# Designing an antibody Fv against a DUF2922 protein

The target is a DUF2922 domain-containing protein from *Bacillus piscicola*: MPEKTLEMRFVNEEKRIVTIRLPSPKENITSQEVSAAMDELLTHSVFSGSASVLASKEGARIVSRAVDPIPLS

The starting Fv, numbered sequentially along each chain, is: VH: EVQLVESGGGLVQPGGSLRLSCAASGYTLEADIINWVRQAPGKGLEWMGWILFILDLFIYADSVKGRFTFSLDTSKSTAYLQMNSLRAEDTAVYYCARPRFKTKTAYWGQGTLVTVSS VL: DIQMTQSPSSLSASVGDRVTITCKASQNISNKLAWYQQKPGKAPKALIYSTSKLMSGVPYRFSGSGSGTDFTLTISSLQPEDFATYYCQQYYSKPYTFGQGTKVEIK

Modelled complex:
Amino acid sequence: MPEKTLEMRFVNEEKRIVTIRLPSPKENITSQEVSAAMDELLTHSVFSGSASVLASKEGARIVSRAVDPIPLS
Amino acid sequence: EVQLVESGGGLVQPGGSLRLSCAASGYTLEADIINWVRQAPGKGLEWMGWILFILDLFIYADSVKGRFTFSLDTSKSTAYLQMNSLRAEDTAVYYCARPRFKTKTAYWGQGTLVTVSS
Amino acid sequence: DIQMTQSPSSLSASVGDRVTITCKASQNISNKLAWYQQKPGKAPKALIYSTSKLMSGVPYRFSGSGSGTDFTLTISSLQPEDFATYYCQQYYSKPYTFGQGTKVEIK
């Protein structure tokens, strides 16, 4: 099963890209839900692990990682 | 007409556990952020973290990470704070808050008192 | 963590006085500073956000100023209902820390 991460990308007040990552996002997440969540993050001005203040939405994506193990026995 | 109501506070022994509730009404929680803030008796305010409901995203202050767990039940419009391994210094009034500065509104619950004492 | 230091810790003033409370951040927080009023036994009430913008319903005698690291809350003409403790909070970066509070007592 691919591991999925939701990446929400913002432009901060210093005009740099800041990405907030949510591992294992809920199933059937919609673009409307992601956009609304990003608007709330901008309105509340909260973000994880950064001193930067978010200014605008830049984009969002789902990043999938698949690992296919190779049996050695 | 946004309302936040905390409940579940009380007296608990050191090492014990307690679950607080923050029930929200008057709006849709799907795109909302709820903060937890506590205040020890006669002391100042301490931000504990926040919950972004629509994405199930939980951010904790380092002071509570590991012992306290946020959760939510969107069907009941309720955020929860599970507190484990309680210590005397966790004695405080616990608030949930919804500061939406761009709309010039900020809603706080009335608070619920947690007392950790032998 | 960004430390927020308020001055003074307490003050006494008469009705009609101009009251000034300061808040100093340990690093630049841009304008991401809020002020709260709290009366005994009550939840905090937000007064000001973004340094100087009044929340809805807050009397015009309250004003905020400052930038960067140095911020001020001013009550231009103190009223009896302004007896309270005042807190600043930075919301520039987590954890979103509060100042230790300034208690305002009416003489």

All structures and binding outcomes here are computed predictions, not measurements.

## 1. VH W50D/L57F with VL Y92V

With these substitutions, the binder's predicted hold on the target is about unchanged. Two aromatic side chains give way to aspartate and valine, and a leucine becomes aromatic. Neither Fv can be placed reliably on the target, so there are no contacts to compare. The starting design remains the parent sequence.

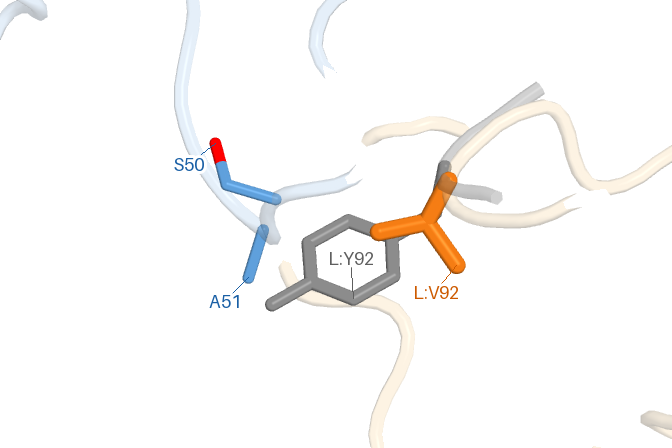
VL Y92V near target Ser50 and Ala51, with the old binder laid onto the new pose, the old side chain gray, the new one orange and target residues blue. These views use one predicted model apiece and draw its polar contacts as dashes; the discussion ignores those that don't recur across predictions.

## 2. VH K102S with VL S30I

In a word, the predicted effect is neutral. Removing a positive charge from CDR-H3 and adding a hydrophobic side chain to CDR-L1 leaves the binding mode unresolved. Neither change is kept.

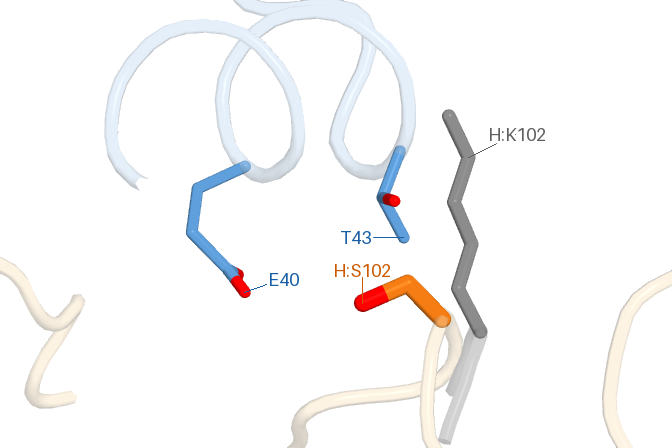
VH K102S near target Glu40 and Thr43, with the old binder laid onto the new pose.

## 3. VH I33E/L55I/D56G with VL S93R

Applied to the parent sequence, this set is predicted to be roughly binding-neutral. It alters the charge of three loops, yet no dependable orientation emerges. The parent sequence stands.

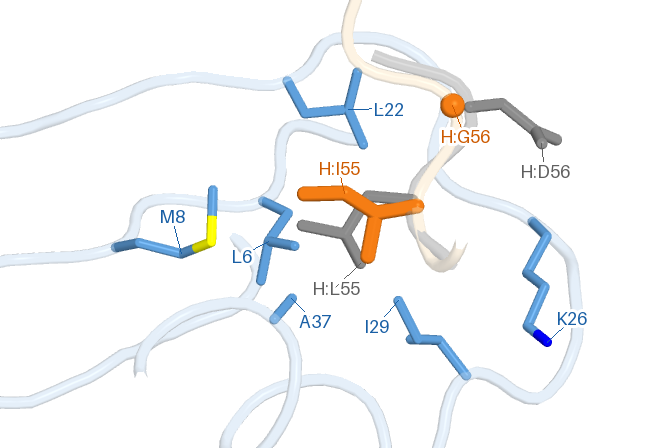
VH L55I/D56G with target Leu6, Met8, Leu22, Lys26, Ile29 and Ala37.

## 4. VH D32R with VL K94Q

This pair is favorable for predicted binding and is carried forward. A defined complex now appears, in which VL Gln94 hydrogen-bonds to the backbone of target Val46 and VH Arg32 grazes target Glu40. Removing an aspartate near an acidic helix may ease repulsion, and a neutral amide may suit the exposed loop backbone. Neither substitution is tested alone.

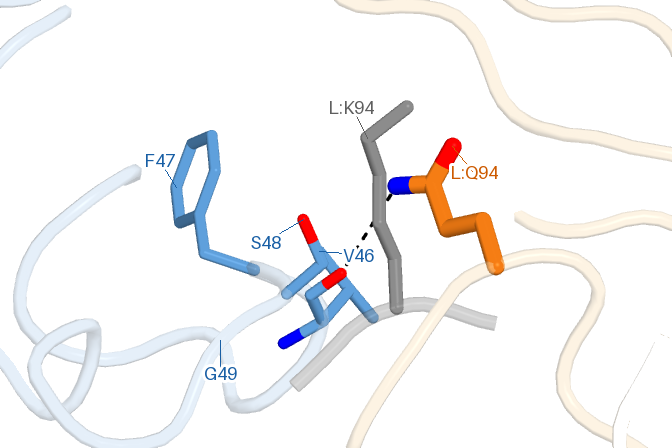
VL K94Q with target Val46, Phe47, Ser48 and Gly49.

## 5. VH K102V with VL Y96F

Here we examine two less polar side chains. Predicted binding is essentially unaffected, and the parent sequence stays. VH Val102 still rests against target Thr43 but lacks the lysine's hydrogen bonds to the backbone of target Leu42 and Leu54. The faint contact of VL residue 96 moves from target Val46 to Ser45. The contacts do not explain why losing those bonds costs so little.

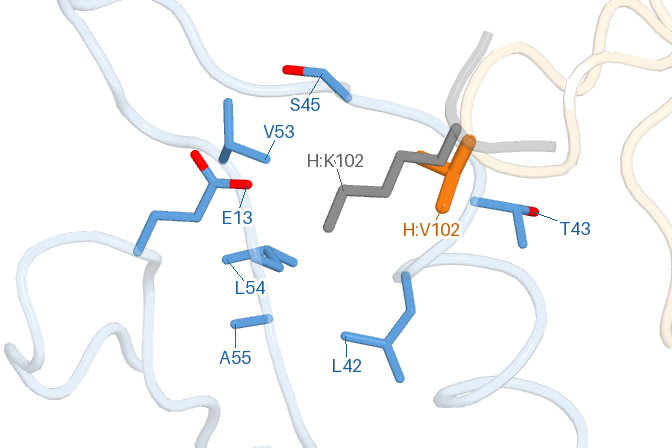
VH K102V with target residues including Leu42, Thr43 and Leu54.

## 6. VH L52K/R98H

With L52K/R98H, the predicted hold loosens sharply, and the variant is discarded. In the parent sequence, VH Leu52 lies against target Leu41 and VH Arg98 forms a salt bridge with target Glu40; the variant has no reliable placement. Lysine puts a charge at a hydrophobic contact, while the shorter, mostly neutral histidine is a poor partner for glutamate. Either or both could be responsible.

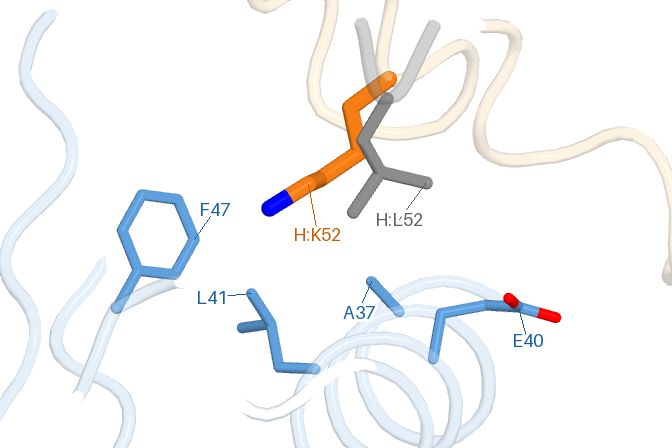
VH L52K with target Ala37, Glu40, Leu41 and Phe47.

## 7. VH I54V with VL K32R

Applied to the parent sequence, this pair strongly favors predicted binding, and both substitutions are adopted. VH Val54, in CDR-H2, keeps the isoleucine's contact with target Glu33 and adds Ile29. VL residue 32 trades packing against target Val53 for a hydrogen bond to the backbone of Leu54, a role well suited to arginine.

Elsewhere, VH Phe53 and Leu57 gain contacts with target Lys26 and Leu22, respectively. VL Tyr92 picks up target Val53 but loses a hydrogen bond to the Ser50 backbone. The smaller valine may let CDR-H2 settle closer, though its contribution cannot be separated from the arginine's.

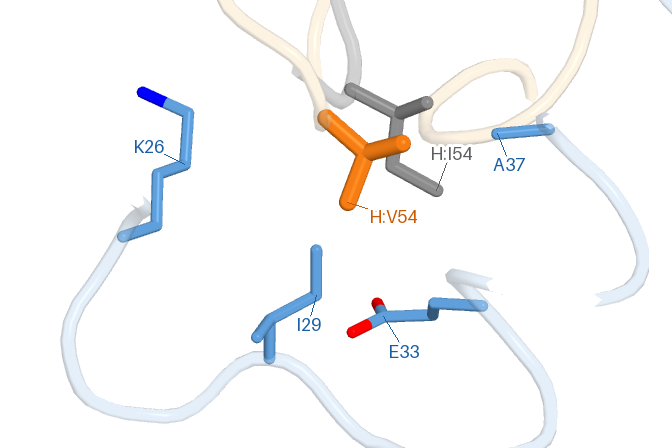
VH I54V with target Lys26, Ile29, Glu33 and Ala37.

## 8. VH I33Q with VL Y91N

This pair is unfavorable for predicted binding and is not kept. VH Gln33 retains the backbone hydrogen bond to target Glu40 and the packing against His44. It adds hydrogen bonds to target Glu40, Thr43 and His44, but gives up the isoleucine's packing against Glu40. VL residue 91 only brushes target Thr43 and Ser45 in either form.

VH Asn35 loses its bond to target His44, and the CDR-H2 contacts gained with target Lys26 and Leu22 disappear. VH Glu30 pairs with target Lys26 but also approaches the like-charged Glu33. Added polar contacts may not repay the cost of shedding water and disturbing neighbors.

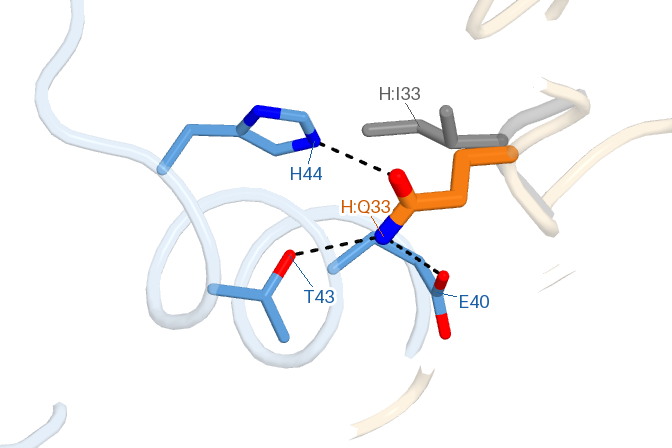
VH I33Q with target Glu40, Thr43 and His44.

## 9. VL R32Y/Y91Q/Y96F

Here we examine three VL substitutions. Predicted binding is greatly diminished, so the parent sequence stays. VL Tyr32 lies against target Ser52 and Val53 and bonds to the backbone of Val53 instead of Leu54. VL Gln91 and Phe96 both meet target Val46, but Phe96 loses the tyrosine's packing against target His44 and its bond to the Ser45 backbone.

VL Tyr92 also releases target Ser45 while gaining Gly49, and VH Phe53 and Leu57 lose target Lys26 and Leu22. Because Y96F is tolerated in variant 5, the damage probably reflects the other substitutions or the changed context.

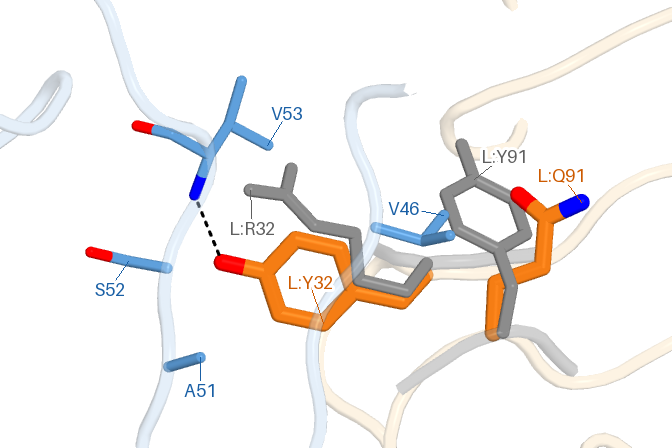
VL R32Y/Y91Q with target Val46, Ala51, Ser52 and Val53, with the old binder laid onto the new pose.

## 10. VL Y91L/Y92F/Y96T

In brief, the prediction is much worse, and the variant is dropped. VL Leu91 has no stable partner. VL Phe92 still covers target Ser50 and Ala51, but loses Val53 and the hydrogen bonds to Ser45 and Ala51. VL Thr96 contacts target Phe47 in place of His44 and Ser45.

The binder shifts, and CDR-H2 loses contacts with target Leu22, Lys26 and Ile29 despite new VH packing along the helix. This suggests that the CDR-L3 tyrosines, taken together, help orient the Fv.

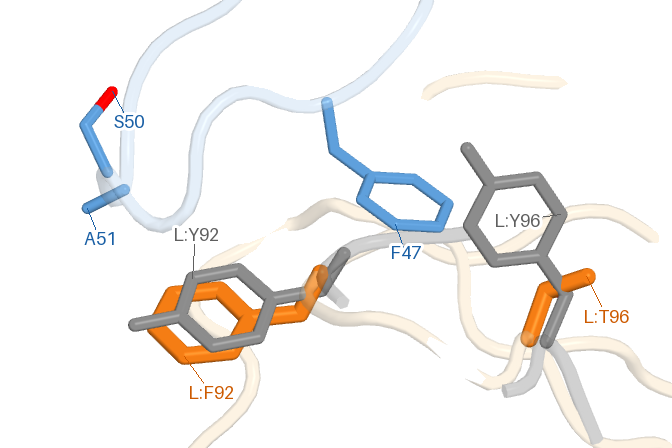
VL Y92F/Y96T with target Phe47, Ser50 and Ala51, with the old binder laid onto the new pose.

## 11. VH E30L/F53Y/F101Y

With E30L/F53Y/F101Y, the predicted hold tightens, giving a new parent sequence. VH Leu30 packs against target Glu33, which the glutamate only skimmed. VH Tyr53 preserves the ring contact with target Lys26, while VH Tyr101 loses the phenylalanine's contact with target Thr43. Replacing an acid beside another acid is a plausible source of the gain, but it is not isolated.

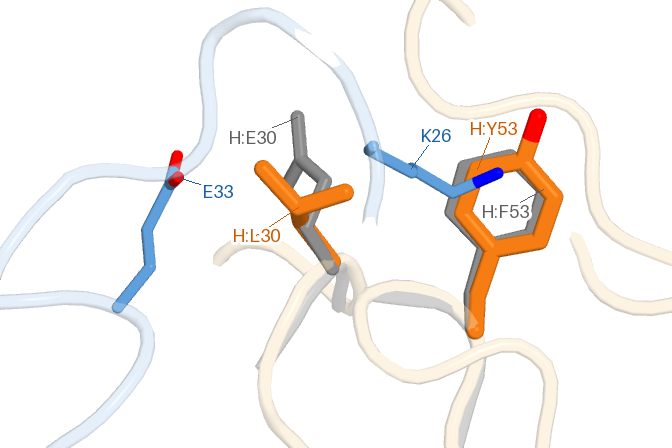
VH E30L/F53Y with target Lys26 and Glu33.

## 12. VH A31M/P99D with VL S30E

Applied to the parent sequence, this set strongly disfavors predicted binding and is rejected. VH Met31 presses against target Glu33 and Ala36, where alanine sat lightly. VH Asp99 loses the proline's slight contact with target His44, and VL residue 30 remains peripheral.

VH Asn35 and Trp50 also lose target His44, and VH Leu30 loses target Glu33. Methionine may crowd the helix, removing proline may reshape CDR-H3, and added acids may suit this acidic surface poorly.

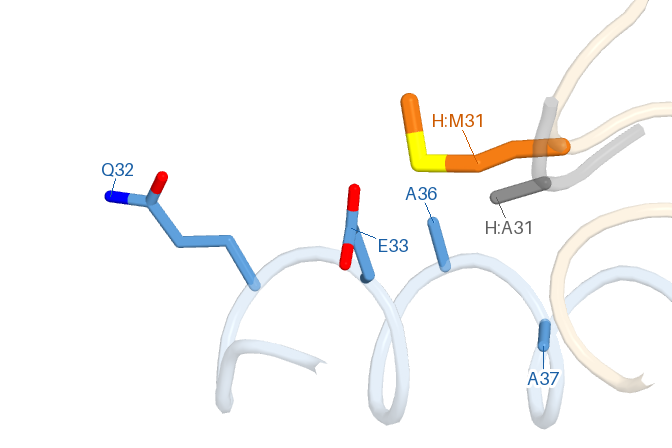
VH A31M with target Gln32, Glu33, Ala36 and Ala37.

## 13. VH A31V/N35P/Y53T/R98K

This set is highly unfavorable for predicted binding and is not retained. No trustworthy complex remains. Besides enlarging VH Ala31, it replaces the partners of target His44 (VH Asn35), Lys26 (VH Tyr53) and Glu40 (VH Arg98). Proline may distort the strand at VH position 35, threonine offers less surface than a ring, and lysine lacks arginine's geometry. Their individual effects are unknown.

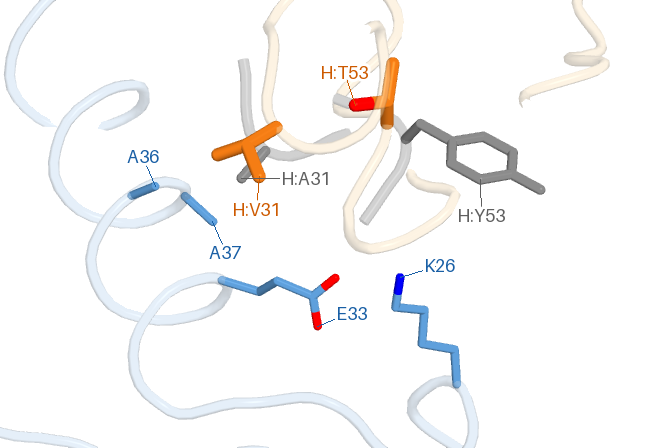
VH A31V/Y53T with target Lys26, Glu33, Ala36 and Ala37.

## 14. VH A31V/R32A/I33V/F58I

Here we examine four aliphatic replacements. Predicted binding is enhanced, and all enter the parent sequence. VH Val31 turns the alanine's glancing contact into packing against target Glu33 and Ala36, so A31V alone is unlikely to explain variant 13. VH Val33 still lies against target Glu40 and His44, though its backbone bond to Glu40 is gone. VH Ala32 and Ile58 make no lasting contact.

VH Arg100 takes over the salt bridge to target Glu40 from VH Arg98, and the backbone of VH Pro99 replaces VH Asn35 in bonding to target His44. VH Leu57 loses target Leu22. Compact CDR-H1 side chains may fit the helix better, and the arginine introduced in variant 4 appears dispensable here.

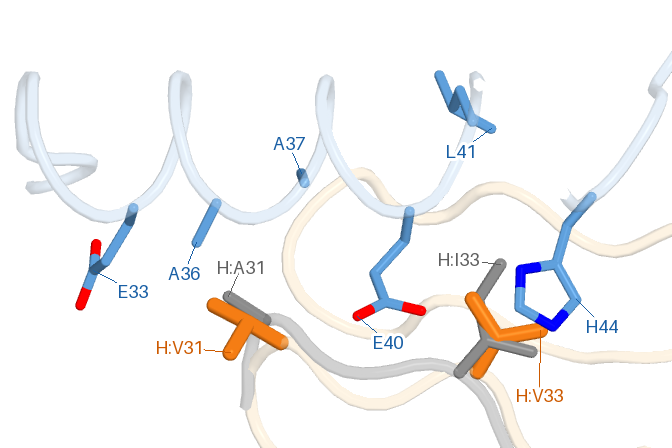
VH A31V/I33V with target Glu33, Ala36, Ala37, Glu40, Leu41 and His44.

## 15. VH Y53F/V54I/L55A

With Y53F/V54I/L55A, the predicted hold loosens greatly, and the parent sequence is kept. VH Phe53 now only grazes target Lys26. VH Ile54 adds a backbone bond to that lysine and packing against target Val34 and Ala37. VH Ala55 keeps target Leu22 and gains Pro25, but loses the leucine's contacts with Met8 and Ala37.

Some earlier contacts return, while VH Leu57 loses target Leu41 and VH Pro99 its bond to target His44. Lost hydrophobic packing is a plausible cause. The bulkier isoleucine may also contribute, consistent with variant 7.

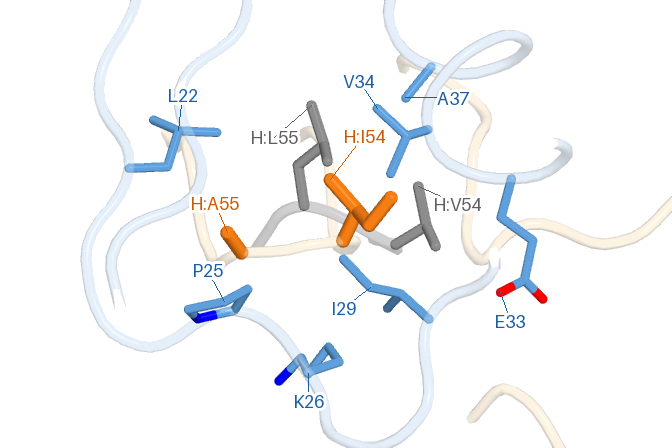
VH V54I/L55A with target Leu22, Pro25, Lys26, Ile29, Glu33, Val34 and Ala37.

## What the target wants from a binder

The best design is variant 14, predicted to bind far better than the start and with a confidently modelled interface. It carries VH E30L/A31V/D32A/I33V/F53Y/I54V/F58I and VL K32R/K94Q.

Its sequence is: VH: EVQLVESGGGLVQPGGSLRLSCAASGYTLLVAVINWVRQAPGKGLEWMGWILYVLDLIIYADSVKGRFTFSLDTSKSTAYLQMNSLRAEDTAVYYCARPRYKTKTAYWGQGTLVTVSS VL: DIQMTQSPSSLSASVGDRVTITCKASQNISNRLAWYQQKPGKAPKALIYSTSKLMSGVPYRFSGSGSGTDFTLTISSLQPEDFATYYCQQYYSQPYTFGQGTKVEIK

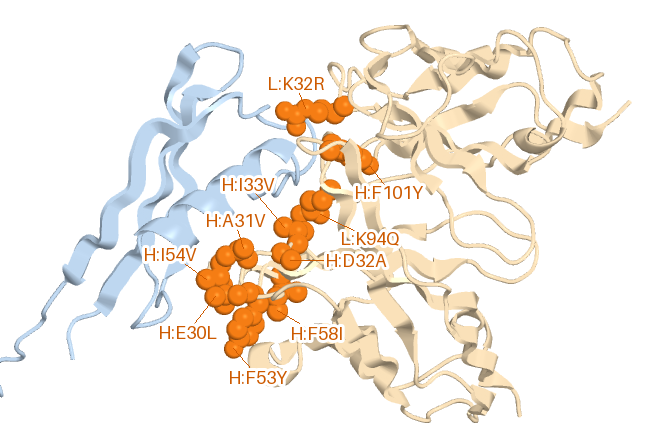
The final complex, with the target pale blue, the binder pale orange and side chains that differ from the start as orange spheres.

Along the target helix from Glu33 to Leu41, the predictions favor aliphatic side chains: leucine at VH 30, 52 and 57, and valine at VH 31, 33 and 54. VH Leu55 extends this surface to target Met8 and Leu22. Target Glu40 pairs with an arginine, VH Arg100 in the best design, while target Lys26 meets the ring of VH Tyr53 and the charge of VH Asp56. VH Trp50 and the backbone of VH Pro99 hold target His44.

Along the target loop from Ser45 to Leu54, the predictions favor hydrogen bonds to the backbone, supplied by VL Arg32, Tyr92, Ser93, Gln94 and Tyr96.

They disfavor variants that put a charge at VH 52, shrink VH Leu55, replace VH Arg98 or Pro99, introduce methionine at VH 31, glutamine at VH 33 or proline at VH 35, or remove several CDR-L3 tyrosines. Each of these warnings comes from combined substitutions, so none establishes the effect of a single residue.